# Point mutations in a nanobody designed against RsfS

The target was the bacterial ribosomal silencing factor RsfS.

Target sequence: MMELDRIVELIIEKKGFDIVIIELKGITSIADYFILASGWTTEHLIAIAENIEKEFEPFREDGRGSKWLSLDYVDIIVHLFTKEAREFYDLEGFWIKAPQKKILLEV

Starting nanobody, numbered sequentially rather than by an antibody scheme: QVQLQESGGGLVQPGGSLRLSCAASGSTSLINAMGWYRQPPGKQREWVATINSGGFTKYADSVKGRFAISRDNAKNTVYLQMNDLKPEDTAVYYCNANVFGRDSWGQGTQVTVSS

The predicted pose of the binder on its target:
Amino acid sequence: MMELDRIVELIIEKKGFDIVIIELKGITSIADYFILASGWTTEHLIAIAENIEKEFEPFREDGRGSKWLSLDYVDIIVHLFTKEAREFYDLEGFWIKAPQKKILLEV
Amino acid sequence: QVQLQESGGGLVQPGGSLRLSCAASGSTSLINAMGWYRQPPGKQREWVATINSGGFTKYADSVKGRFAISRDNAKNTVYLQMNDLKPEDTAVYYCNANVFGRDSWGQGTQVTVSS
């Protein structure tokens, strides 16, 4: 999916890290994919989200200014977390049965 | 859609206890966290406690050691045990449920701590 790859690139451009794609097609009707990424601060999450929003206008945005910011693109939902929130909410664990792909970054 | 119904609020003397309940209904299988917020008179809503789907808990510093959050997964119900209540705990208490970044809120239940 070209949108998945481009969104991942936009996250990387703003130094988002720990990027995971969860494939949910056939598992739930919420979305086809989740893209998970981390940032250091709530301001960092906003910077990542705004970089994505320059190219892709979301159907819905939730959690701006919080430790968990989400961008809903209907088939794709982007979840941006601070490190603490990433661990606490543990979407990777919640969806452990779904295929998950960690995006490997260059040095 | 998730609907939330709080109960258990009321008037209590300083040093007393109350137990709040929040029953969730609707699309409850997708709730990844539930919690409590409160709005003191004339102030902004503030976070109190959260419990995630795995049972881990977090508390605001102002309530640590006095309040305990718990859940009954079979009933989709979250409880807030409030001990050693103080006048500054007076607020409308709101139940919250989170479905992957989307918050749902109850109507609120009044807690008043006064002699």
């Amino acid at each position: 999916m070209m949108e998945l790859d481009r969104i991942v690139e936009l996250i990387i451009e703003k130094k988002g890290f720990d990027i995971v794609i969860i494939e949910l097609k056939g598992i739930t009707s919420i979305a086809d994919y989740f893209i998970l990424a981390s940032g250091w601060t709530t301001e960092h999450l906003i910077a990542i989200a705004e970089n994505i929003e320059k190219e892709f206008e979301p159907f819905r945005e939730d959690g701006r200014g919080s430790k968990w910011l989400s961008l809903d693109y209907v088939d794709i939902i982007v979840h941006l977390f601070t490190k603490e929130a990433r661990e606490f909410y543990d979407l990777e664990g919640f969806w452990i049965k779904a295929p998950q792909k960690k995006i490997l970054l260059e040095v | 859609q998730v609907q939330l119904q709080e109960s258990g609020g009321g008037l209590v003397q300083p040093g007393g206890s109350l137990r709040l309940s929040c029953a969730a209904s609707g699309s409850t299988s997708l709730i990844n966290a539930m919690g409590w917020y409160r709005q003191p008179p004339g102030k902004q809503r503030e976070w109190v406690a959260t419990i995630n789907s795995g049972g881990f808990t977090k508390y605001a510093d102002s309530v640590k050691g006095r309040f305990a959050i718990s859940r009954d997964n079979a009933k989709n119900t979250v409880y807030l045990q409030m001990n050693d209540l103080k006048p500054e705990d007076t607020a409308v208490y709101y139940c919250n449920a989170n479905v992957f970044g989307r918050d749902s809120w109850g109507q609120g239940t009044q807690v008043t701590v006064s002699s």

All structures and outcomes described here reflect a computed view of the interface, and none was measured in a laboratory.

## S29G

Binder residue S29, in CDR1, only grazed target F94. Its mutation to glycine was predicted to impair binding relative to the starting design, which remained the incumbent. The variant could not be placed reliably on the target. With so little direct contact to lose, the cost may have come from a more flexible loop.

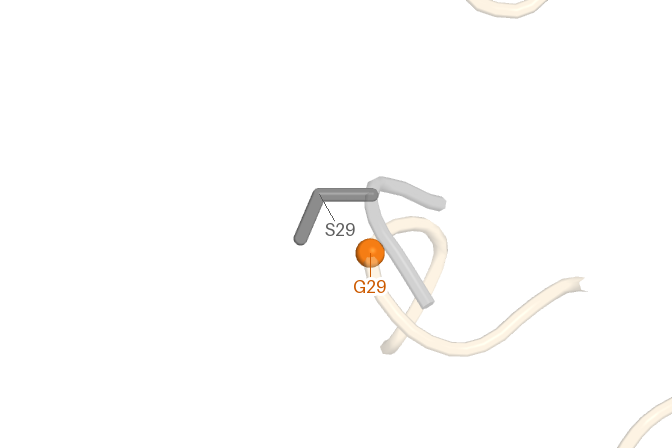
The S29G site, with no target residue near enough to draw; close-ups show the old side chain in gray, the new one in orange and target residues in blue. These views use one predicted model apiece and draw its polar contacts as dashes; only those that persist from model to model count as bonds in the text.

## G101W

In CDR3, G101 made glancing contact with target D62, W68 and S70. Tryptophan here was predicted to impair binding severely, and no dependable bound arrangement emerged. The indole may have been too large for the space, or the loop may have needed the backbone freedom of glycine.

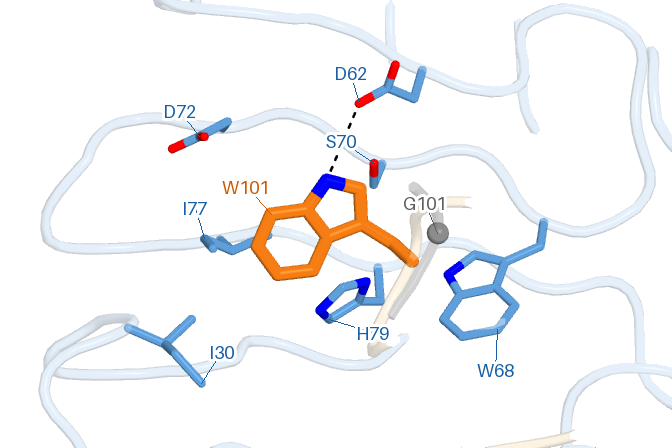
G101W with target I30, D62, W68, S70, D72, I77 and H79.

## F56K

F56 in CDR2 lay at the edge of contact with target F88. Replacing it with lysine was predicted to improve binding, and the variant became the incumbent. K56 packed against F88, which suggests that its flexible methylene chain reached the ring more easily than the rigid phenylalanine had.

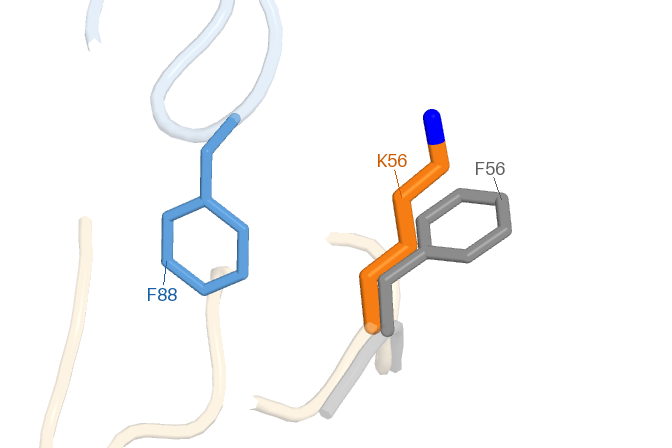
F56K beside target F88.

## S53R

S53, also in CDR2, rested against target F94. Arginine was predicted to impair binding compared with the F56K incumbent. R53 still met F94, while elsewhere binder N32 gained contact with target W68 and binder L30 lost contact with target W95. The long, charged side chain found no new partner and may have shifted the neighboring CDR1.

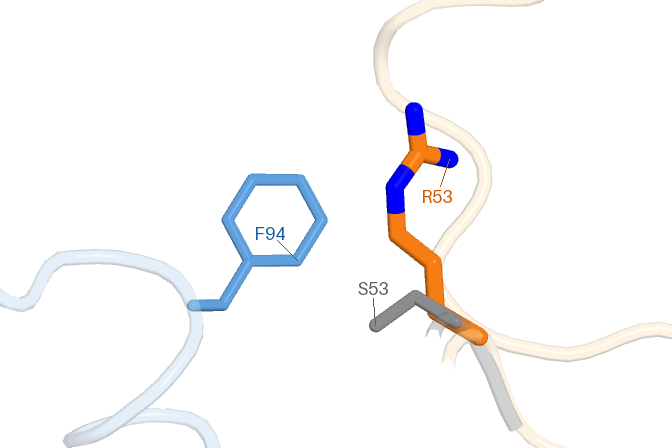
S53R beside target F94.

## L30F

Binder L30 in CDR1 sat against the hydrophobic target residues I30 and W95. The phenylalanine variant had impaired predicted binding and was set aside. F30 kept both contacts and added target T28, so the contacts alone did not explain the result. A flat ring may have fitted this patch less well than leucine.

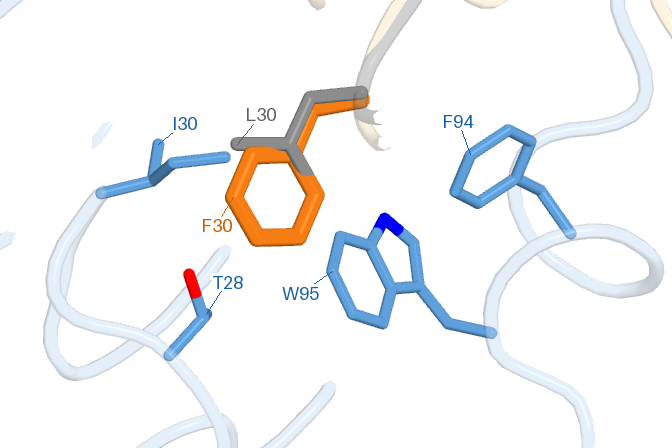
L30F with target T28, I30, F94 and W95.

## F100N

F100 in CDR3 contacted a hydrophobic cluster formed by target I30, F34, L91, F94 and W95. Mutation to asparagine was predicted to improve binding, and it was carried forward with F56K.

Of the old partners, N100 retained only F34, but it reached target H79 and formed a hydrogen bond through its backbone to target S70. Binder N32 gained contact with target W68 and lost F94, while binder R102 gained target D62 and lost its salt bridge to D72. The smaller residue probably let CDR3 settle differently against the target's strands, in a way that outweighed the lost hydrophobic contact.

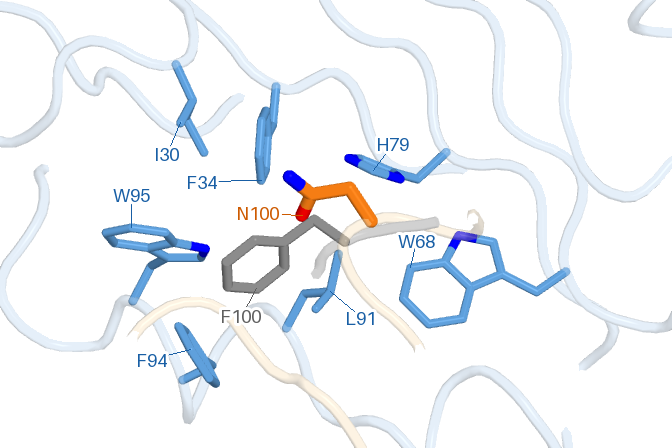
F100N with target I30, F34, W68, H79, L91, F94 and W95.

## R102Y

In the incumbent, R102 of CDR3 lay against target R60 and D62, close to the like charge of R60. Tyrosine was predicted to impair binding greatly. No reliable complex was obtained, but any relief from repulsion seems to have mattered less than the loss of a positive charge near the acidic D62.

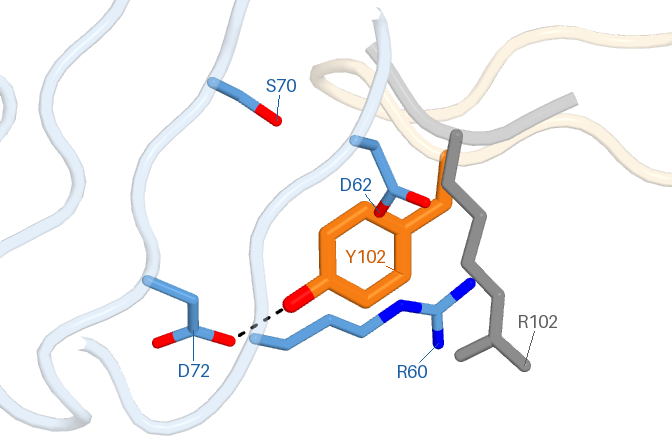
R102Y with target R60, D62, S70 and D72.

## R102I

The same arginine, packed against target R60 and D62, was changed to isoleucine. A large impairment of binding was predicted, and R102 was retained. This variant also lacked a trustworthy placement. The failure of both an aromatic and an aliphatic replacement suggests that this charged surface favored the reach or charge of arginine.

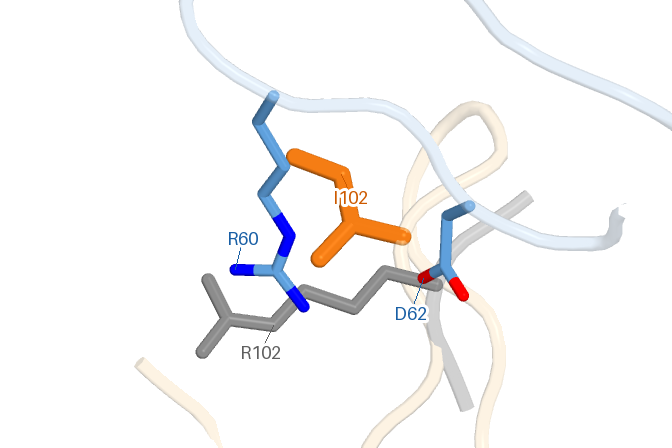
R102I with target R60 and D62.

## N52D

N52 in CDR2 packed against target F88 and hydrogen-bonded to its backbone. Aspartate was predicted to impair binding sharply, leaving the bound position uncertain. The two side chains are similar in shape, but aspartate lacks the amide donor. If N52 donated to the F88 carbonyl, the mutation would have replaced that bond with a negative charge facing an oxygen.

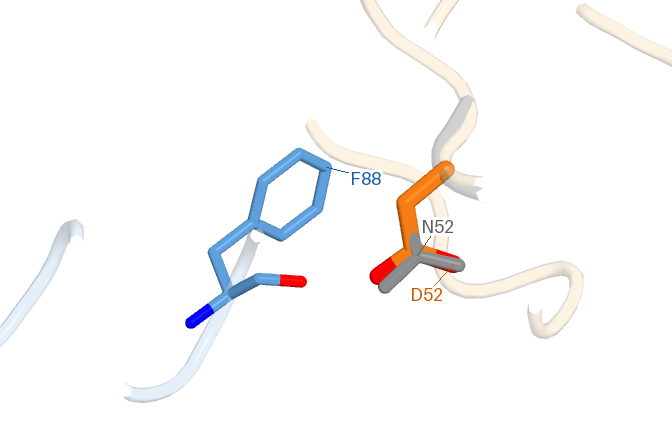
N52D, laid onto the earlier design's pose, beside target F88.

## T50N

T50 was another CDR2 residue in contact with target F88. With asparagine in its place, predicted binding was impaired. N50 still touched F88, so no lost partner accounted for the change. A polar amide was plausibly a poorer neighbor for the ring than the methyl group of threonine.

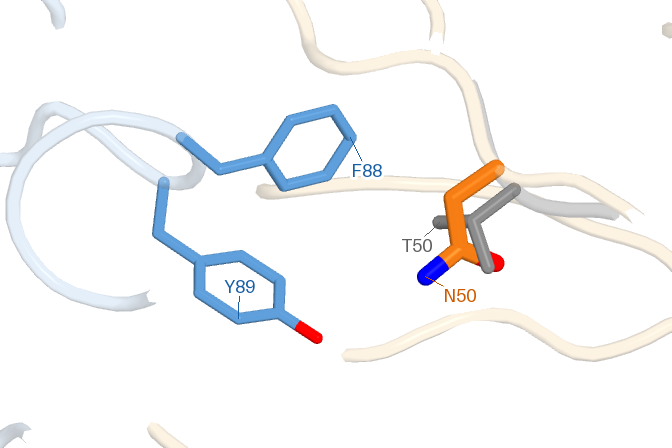
T50N with target F88 and Y89.

## T50I

Isoleucine was next substituted for T50 at its contact with target F88. Predicted binding was essentially unchanged, and the incumbent kept threonine. I50 touched target Y89 as well as F88. Both side chains are β-branched, which suggests that this shape mattered more than the threonine hydroxyl.

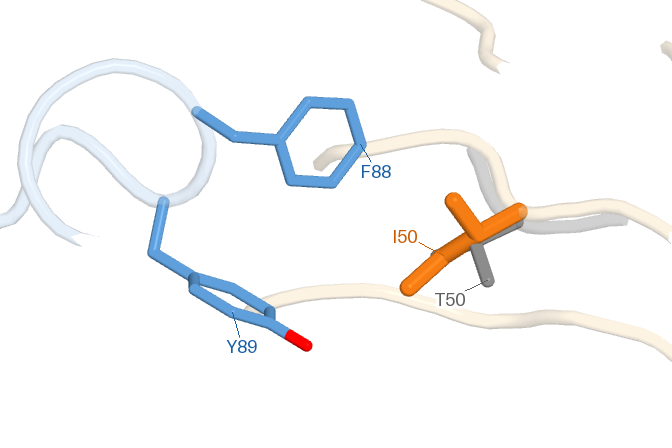
T50I with target F88 and Y89.

## S53N

S53, which lay against target F94, was mutated to asparagine. This was predicted to impair binding. N53 kept the F94 contact and added none, leaving no clear explanation, although a larger polar group without a hydrogen-bond partner can be costly to desolvate.

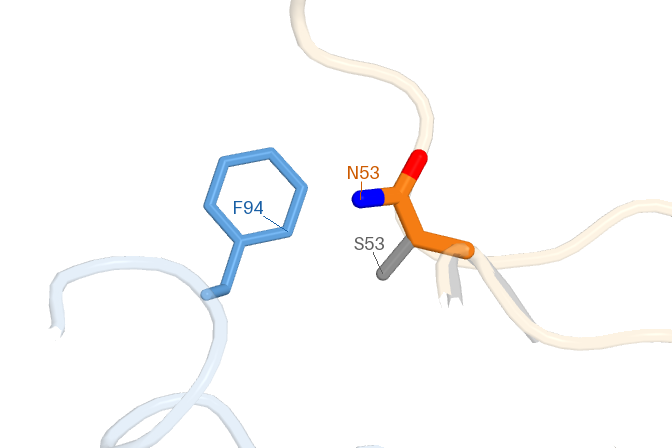
S53N beside target F94.

## T50P

Proline replaced T50 beside target F88. The prediction was for heavily impaired binding, even though P50 still contacted F88. The cause probably lay within the nanobody, since proline removes a backbone hydrogen-bond donor and is poorly suited to the strand that usually leads into the CDR2 loop.

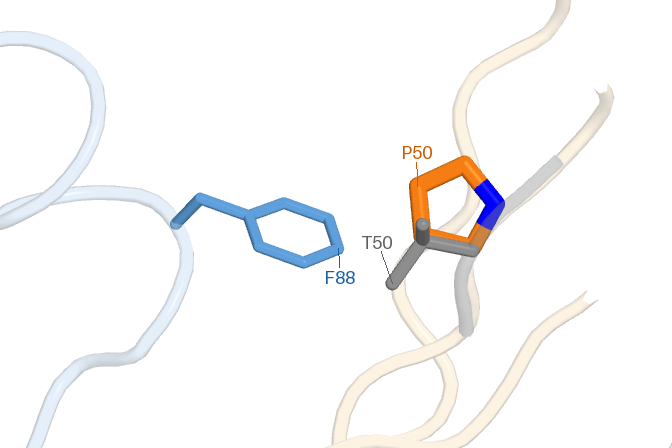
T50P beside target F88.

## T50D

The threonine contacting target F88 was also changed to aspartate. This mutation was predicted to impair binding strongly. D50 remained against F88, where it would hold a charge next to a nonpolar ring. The cost of shielding that charge from water could explain why it fared worse than neutral asparagine.

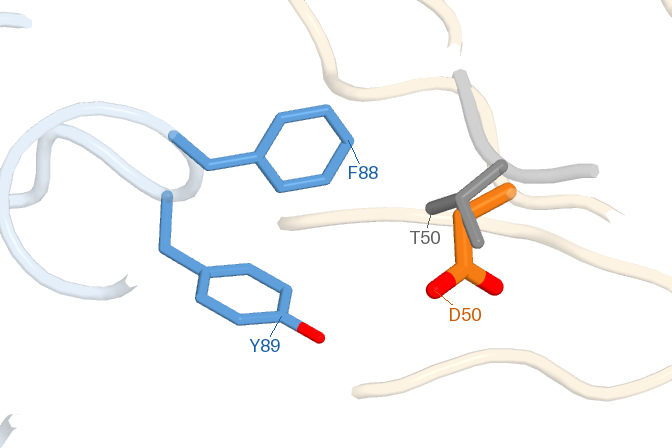
T50D with target F88 and Y89.

## S53Y

Tyrosine was introduced at S53, whose only partner had been target F94. The mutation was predicted to improve binding and joined F56K and F100N in the incumbent.

Y53 packed against target D90, G93 and F94. It also formed hydrogen bonds to the D90 side chain and to the backbones of D90 and F94. A rigid ring ending in a hydroxyl apparently provided both a packing surface and well-placed polar contacts, whereas arginine and asparagine had added size without gaining partners.

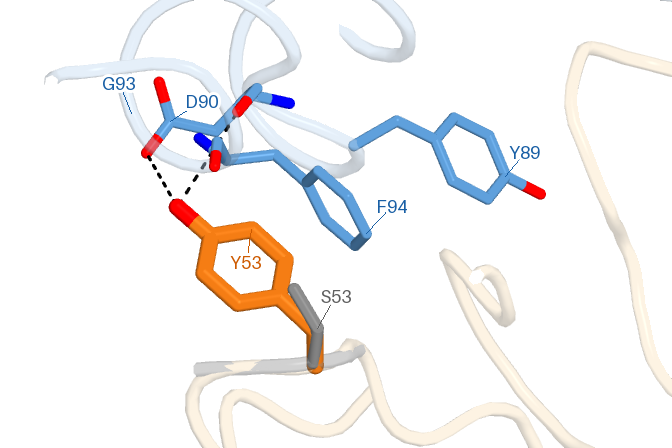
S53Y with target Y89, D90, G93 and F94.

## S29T

S29, still only brushing target F94, was replaced with threonine. Binding was predicted to be impaired relative to the new incumbent. T29 made the same marginal contact, so the interface offered no explanation. Branching close to the backbone may have disturbed the conformation of CDR1.

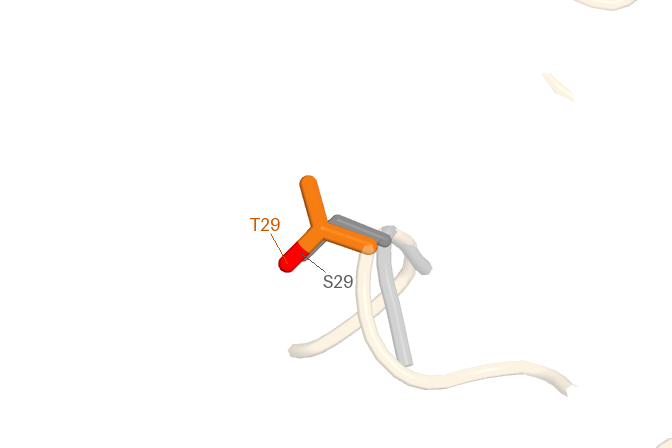
The S29T site, with no target residue near enough to draw.

## S29N

Asparagine was placed at the same serine on the fringe of target F94. It had no appreciable effect on predicted binding, and S29 stayed. N29 likewise only skimmed F94. Together with the glycine and threonine variants, this suggested that position 29 influenced loop shape more than direct recognition.

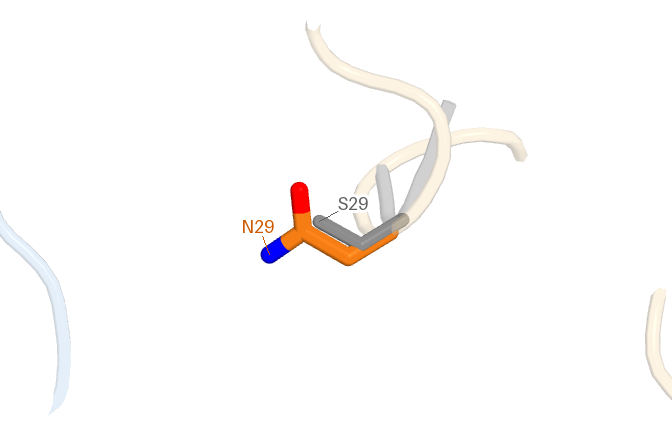
The S29N site, with no target residue within drawing distance.

## L30I

Binder L30, in contact with target I30 and W95, was changed to its isomer isoleucine. The variant was predicted to impair binding substantially and gave no credible bound structure. Because size and hydrophobicity hardly changed, the position of the branch was the likely cause. As with L30F, the site appeared sensitive to side-chain shape.

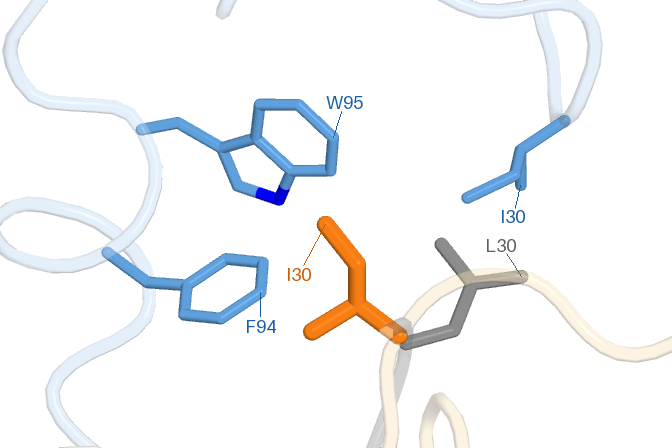
Binder mutation L30I with target I30, F94 and W95.

## N98M

N98 in CDR3 lay against target W68. Methionine was predicted to improve binding, and this variant became the incumbent. M98 had the same partner, so the gain probably reflected the quality of the contact. A flexible, polarizable thioether suits an indole ring and costs less to bury than an amide.

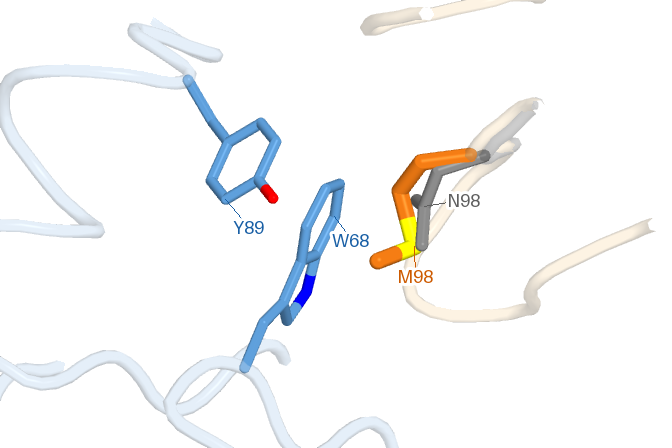
N98M with target W68 and Y89.

## S53Y/F56K/N98M/F100N

The best design overall carried S53Y/F56K/N98M/F100N. Together, these mutations were predicted to improve binding greatly over the starting nanobody, and the interface was modelled with confidence.

Final sequence: QVQLQESGGGLVQPGGSLRLSCAASGSTSLINAMGWYRQPPGKQREWVATINYGGKTKYADSVKGRFAISRDNAKNTVYLQMNDLKPEDTAVYYCNAMVNGRDSWGQGTQVTVSS

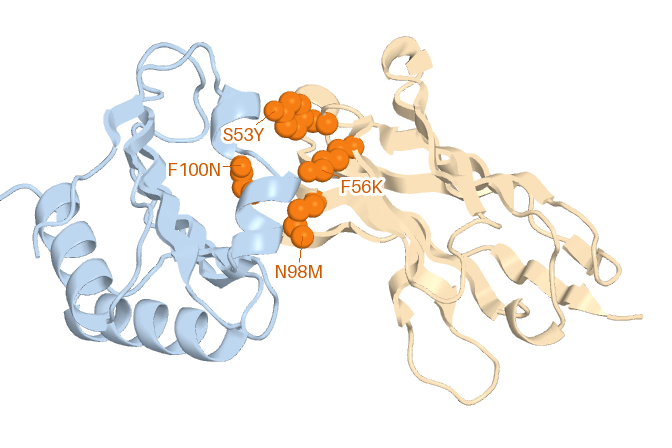
The final complex, with the target in pale blue, the binder in pale orange and the side chains of S53Y/F56K/N98M/F100N as orange spheres.

## What the predictions favored against RsfS

The predictions favored a binder that gathered CDR2 around target F88, with T50, N52, K56 and K58 all touching it and A33 of CDR1 on the adjacent Y89. Position 50 suited an uncharged β-branched residue, position 52 an amide able to bond to the target backbone, and position 56 lysine over phenylalanine. At position 53, tyrosine combined packing with hydrogen bonds around target D90 and F94.

Along the target's strands, the favored CDR3 placed methionine at 98 against W68, which binder N32 also contacted. It had the small, polar N100 near target S70 and H79, glycine at 101, and arginine at 102 beside target R60 and D62. In CDR1, leucine at 30 was preferred against target I30, with serine or asparagine at 29.

The changes most strongly disfavored were aspartate at 50 or 52, proline at 50, isoleucine at 30, tryptophan at 101, and tyrosine or isoleucine at 102. Smaller predicted penalties came with glycine or threonine at 29, phenylalanine at 30, asparagine at 50, and arginine or asparagine at 53. More hydrophobic contact was not in itself a reliable guide, since at both 30 and 100 phenylalanine touched more of the target than the residue that the predictions preferred.